# Shaping a nanobody interface for a Streptomyces helicase associated domain protein

The starting design was a nanobody set against a helicase associated domain-containing protein from Streptomyces, possibly just one domain of it.

Target sequence: MRAGRGADTEGGLPIGKDALGSWVKRQCTLYTSLHPDQQHLLAAIGITLEAAQARVGPRDSRRRTTTPRFETDVAHARSYAAQHGHLASHAGEEHEGFPIGRWLAEHRQRARKTMGTSPQARVLASLDPWWNPPWPMRWQYAYHHARTHPDAPRAARWITAQRRAGPLLHPDQQQLLADIGISVGRLSFQRGPSCSL

Starting nanobody: QVQLQESGGGLVQAGGSLRLSCAASGRISSDDLMGWFRQAPGTEREFVAAIYWISGSSYYADSVKGRFTISIDKAKNTVYLQMNSLKPEDTAVYYCAAYVEDPPGVFFLYWGQGTQVTVSS

The binder's Leu33, Phe37 and Ala97 gathered around target Leu168, with residues numbered sequentially along each chain. In CDR2, Tyr52 lay against target Trp135 and Pro136, while Tyr59 held the loop carrying Leu168. CDR3 met a target helix bearing Ala161, Arg164 and Ala165. All structures and binding changes here were computed, not measured.

## CDR3 and the target helix

With the first swap, Tyr99Val, predicted binding went down. In CDR3, Tyr99 had hydrogen-bonded to the backbone of target Ala161 and rested against Ala161, Arg164 and Ala165. Valine was probably too short to span that surface, though the candidate gave no reliable pose to inspect.

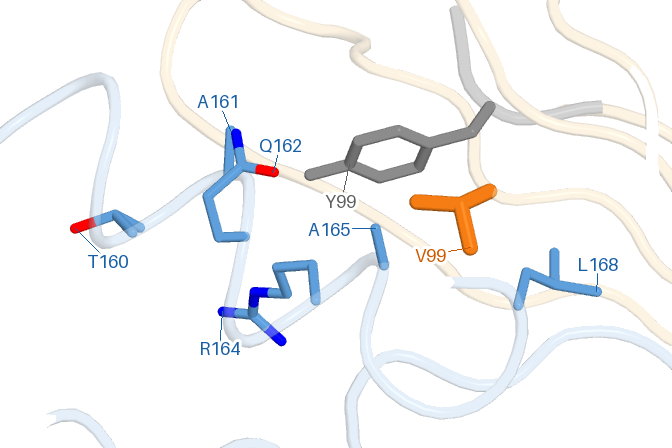
Tyr99Val is shown near target Ala161, Arg164 and Ala165, with the old side chain gray, the new one orange and the target blue. Each close-up shows one of several predicted models, with close polar atoms joined by dashes; the description keeps to bonds found in a majority of the models.

Ser58Thr with Phe107Tyr was modelled as likely looser than the current lead, still the starting design. Ser58 in CDR2 had lacked a steady contact, whereas Phe107 in CDR3 had touched target Ala161 and bonded to Arg164 through its own backbone. The candidate's placement was uncertain, and neither swap could be singled out.

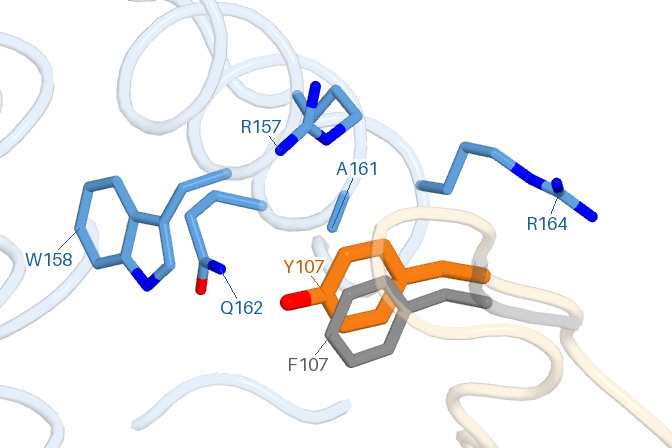
Phe107Tyr is overlaid on the earlier pose beside target Ala161 and Arg164.

## The loops facing target Leu168 and Arg138

According to the prediction, Leu33Phe, Tyr59Ser and Gly105Pro made the binder far worse at holding the target. Leu33 in CDR1 had leaned on target Leu168, Tyr59 had bonded to the backbone of Leu168 and His170, and Gly105 in CDR3 had grazed Arg157. No dependable pose emerged, but serine's short reach or phenylalanine's bulk could have contributed.

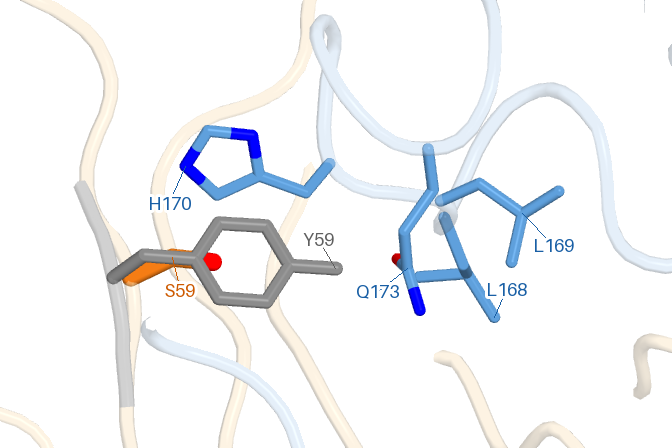
Tyr59Ser is overlaid on the earlier pose beside target Leu168, Leu169 and His170.

When Tyr99Ile and Phe107Tyr were introduced, the computed verdict was a large impairment. Both original rings had lain against target Ala161, and the candidate could not be placed reliably. Like valine, isoleucine lacked tyrosine's reach and hydroxyl, a plausible part of the loss.

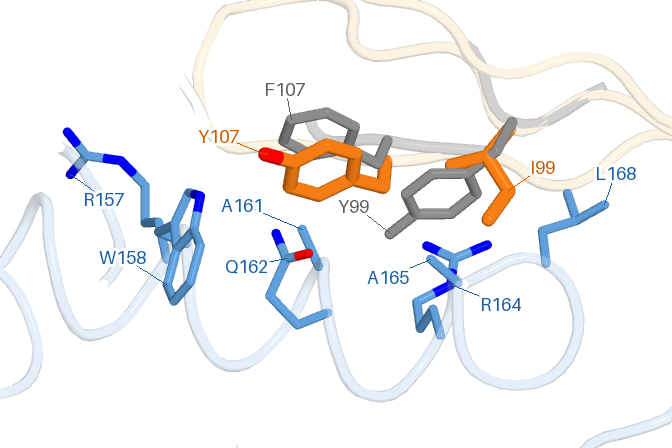
Tyr99Ile and Phe107Tyr are overlaid on the earlier pose near target Ala161, Arg164 and Ala165.

Predicted binding fell steeply with Asp31Glu, Ala50Leu and Phe108Leu. Asp31 in CDR1 had formed a salt bridge with target Arg138, Ala50 in CDR2 had just reached Leu168, and Phe108 in CDR3 had no regular partner. Glutamate kept the charge, so crowding at position 50 was one possibility, with no trustworthy pose to confirm it.

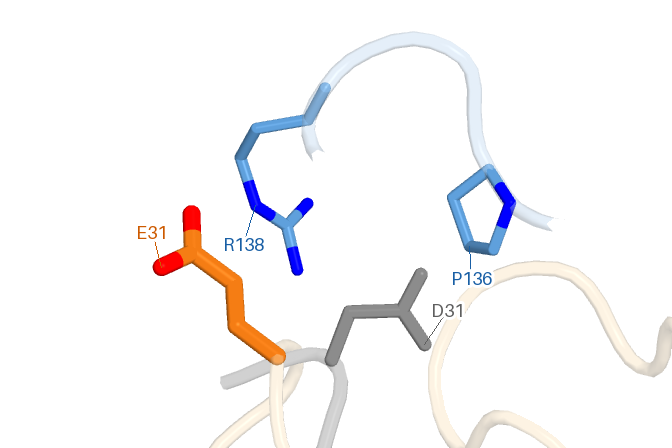
Asp31Glu is overlaid on the earlier pose near target Pro136 and Arg138.

The candidate carrying Tyr52Leu and Phe107His was expected to be far looser than the current lead, and its pose was unresolved. Leucine could supply neither the ring that Tyr52 had laid on target Trp135 and Pro136 nor a side-chain hydrogen bond to Gln173. Histidine also put a more polar ring where Phe107 had met target Ala161.

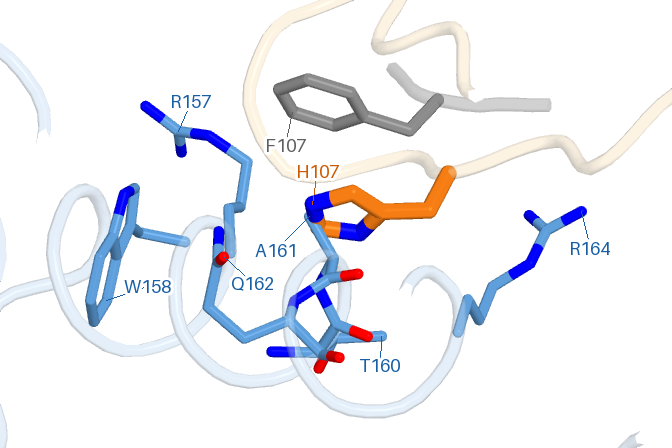
Phe107His is overlaid on the earlier pose near target Ala161 and Arg164.

Ala97Phe with Tyr99Pro left the binder much less able to hold the target, by prediction, and without a convincing pose. Phenylalanine may have overfilled the space where CDR3's small Ala97 met target Leu168. Proline removed the tyrosine facing the helix and may also have distorted the binder's backbone.

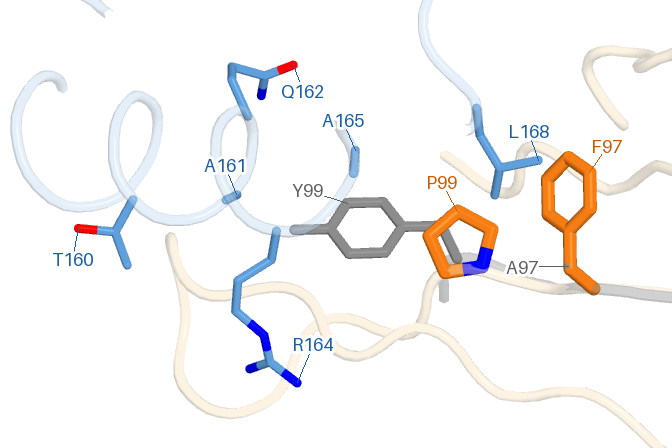
Tyr99Pro and Ala97Phe are overlaid on the earlier pose near target Ala161, Ala165 and Leu168.

## Binder Tyr59 and the far end of CDR3

For Tyr59Phe with Tyr99Arg, the modelled verdict was severe impairment. Phenylalanine kept the ring but lost the hydroxyl suited to bonding with the target backbone at Leu168 and His170. Arginine brought positive charge to a position beside target Arg164. Either could have hurt, and the pose remained uncertain.

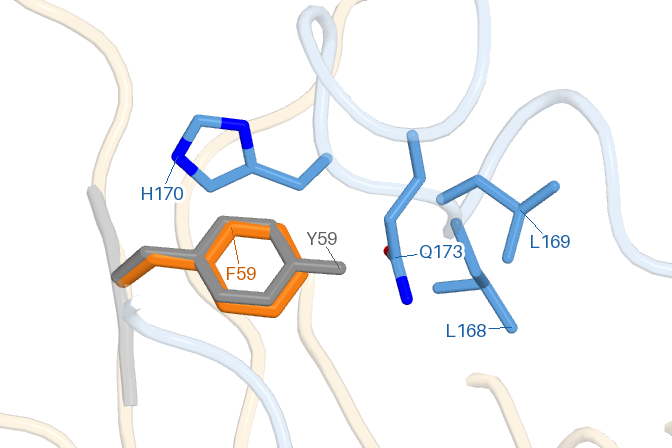
Tyr59Phe is overlaid on the earlier pose beside target Leu168, Leu169 and His170.

Computed binding also dropped sharply when Tyr59Phe was paired with Leu109Asp. Leu109 in CDR3 had brushed target Arg164 and Leu168, and a charge near that leucine may have been costly. The missing hydroxyl was again suspect, but Tyr59Phe was never tested alone, and no clear pose emerged.

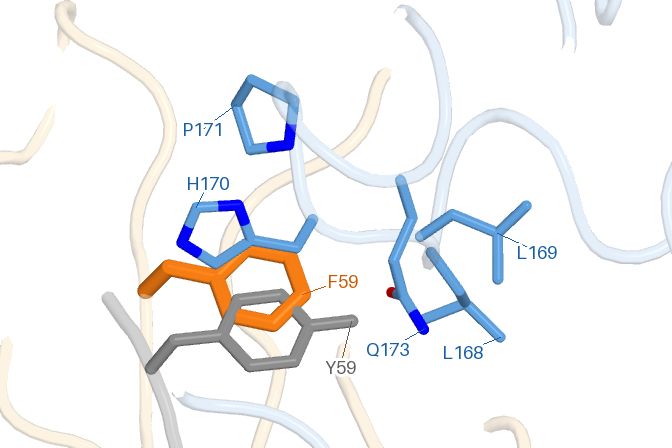
Tyr59Phe is shown with target Leu168, Leu169, His170 and Pro171.

Phe107Gly alone was predicted to be tighter than the current lead. The ring's contact with target Ala161 vanished, while the backbone hydrogen bond to Arg164 survived. The pose shifted and binder Leu109 settled against target Leu168, suggesting that less bulk or more flexibility let CDR3 seat better. This candidate became the current lead.

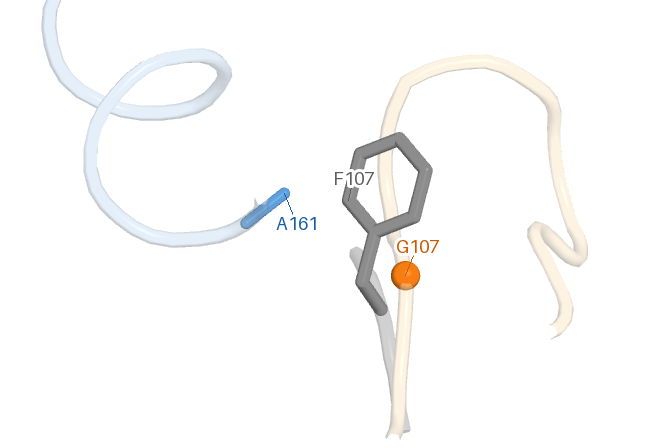
Phe107Gly is shown beside target Ala161.

According to the prediction, adding Ala50Trp, Pro104Tyr and Leu109Glu greatly weakened the binder's hold. Pro104 in CDR3 had no stable contact, but Ala50 and Leu109 both bordered target Leu168. Bulk and charge beside that leucine were plausible causes, although the candidate had no reliable placement.

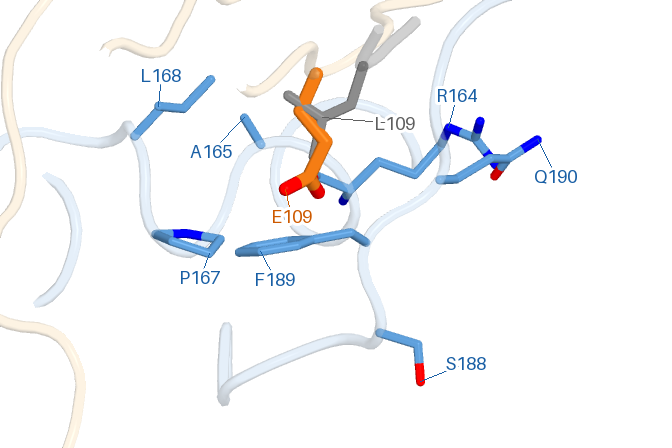
Leu109Glu is shown among target Arg164, Pro167, Leu168 and Phe189.

With Tyr59Gln, the computed verdict was impairment. Glutamine kept the hydrogen bonds to the target backbone at Leu168 and His170 and added one at Leu169. Its packing, however, moved from Leu168, Leu169 and His170 to His170 and Pro171. The extra bond apparently did not repay the loss of a ring against the leucines, and Tyr59 stayed.

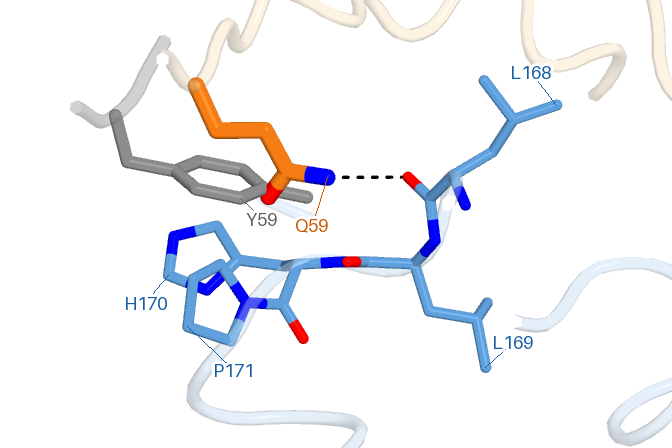
Tyr59Gln is shown with target Leu168, Leu169, His170 and Pro171.

## From the centre of the interface to its rim

Predicted binding went far down with Gly35Glu. Gly35 in CDR1 had made only glancing contact with target Leu168. The candidate lacked a credible pose, but a long, charged side chain probably fitted poorly in this hydrophobic spot.

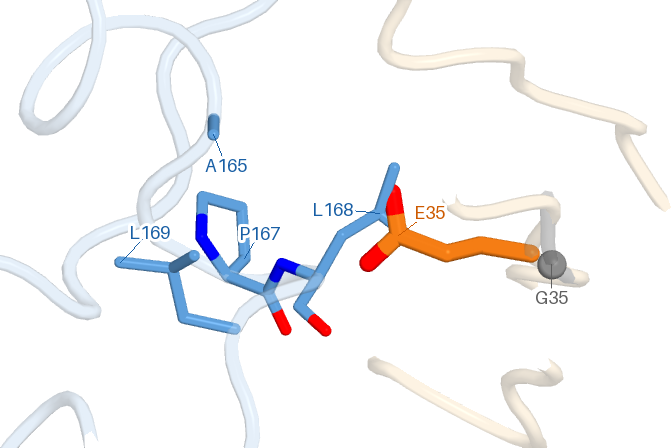
Gly35Glu is overlaid on the earlier pose near target Pro167, Leu168 and Leu169.

Ser55Thr with Val106Asp was modelled as likely tighter than the current lead. Neither original residue had held a steady contact. Now Thr55 in CDR2 hydrogen-bonded to the backbone of target Pro134, and Asp106 in CDR3 formed a salt bridge with Arg164. Binder Tyr52 and Ser57 also gained packing against Pro134, as did Pro104 against target Arg138. Either swap could have driven the gain, and both joined Gly107 in the current lead.

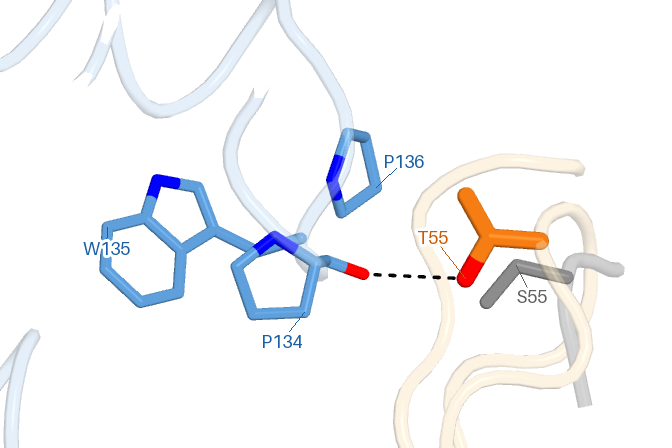
Ser55Thr is shown beside target Pro134, Trp135 and Pro136.

By prediction, Ser30Phe, Asp31Ser and Thr55Leu made the binder better at holding the target. Leu55 exchanged threonine's hydrogen bond for hydrophobic contact with target Trp135 and Pro136. In CDR1, Ser30 had skimmed target Pro136 and Arg138 and Asp31 had paired with Arg138, but neither replacement kept a steady contact. Binder Asp32 took over that salt bridge.

Elsewhere, framework Trp111 gained contact with target Leu187, while binder Ala97 and Pro104 lost their packing against Leu168 and Arg138, respectively. No single swap could be credited, and all three were carried forward.

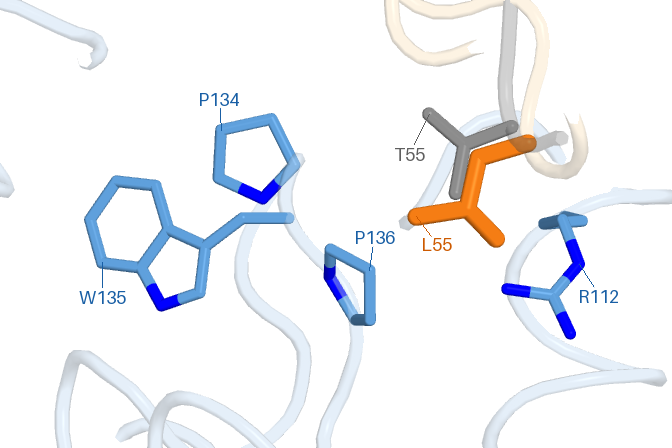
Thr55Leu is shown with target Arg112, Pro134, Trp135 and Pro136.

When Phe108Tyr was introduced, the verdict for predicted binding was essentially no change. Phe108 by then rested against target Arg164, and tyrosine did the same, with no new bond from its hydroxyl. A salt bridge between framework Glu44 and target Arg186 was lost. The swap was not kept.

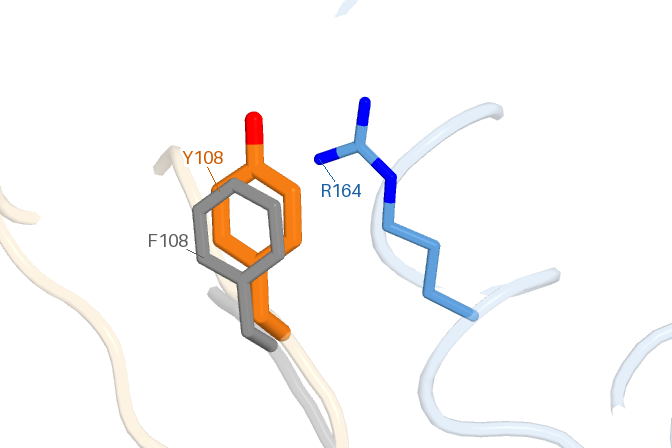
Phe108Tyr is shown beside target Arg164.

## The whole interface

The best design carried Ser30Phe, Asp31Ser, Ser55Leu, Val106Asp and Phe107Gly. It was predicted to bind far better than the start, with a confidently modelled interface.

Final nanobody: QVQLQESGGGLVQAGGSLRLSCAASGRISFSDLMGWFRQAPGTEREFVAAIYWILGSSYYADSVKGRFTISIDKAKNTVYLQMNSLKPEDTAVYYCAAYVEDPPGDGFLYWGQGTQVTVSS

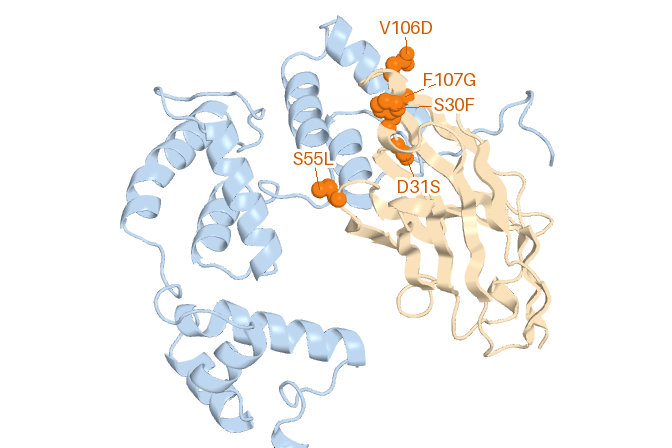
The final complex is shown with the target pale blue, the binder pale orange and the side chains that differ from the start as orange spheres.

The predictions favored an uncharged, hydrophobic seat for target Leu168, with binder Leu33 and Phe37 against it, Leu109 retained, and small residues at 35, 50 and 97. They also favored tyrosines at 52, 59 and 99, able to offer both a ring and a hydroxyl. Single swaps supported Gly35, Tyr59 and Tyr99, while the rest depended on contacts or combined swaps.

Around that centre, the favored design had glycine at 107, leucine at 55 against target Trp135 and Pro136, and acidic residues facing the target's arginines: Asp32 and Glu101 with Arg138, Asp106 with Arg164, and Glu44 with Arg186. The predictions argued against adding bulk or charge around Leu168 and against giving up the interface tyrosines, even for an extra hydrogen bond.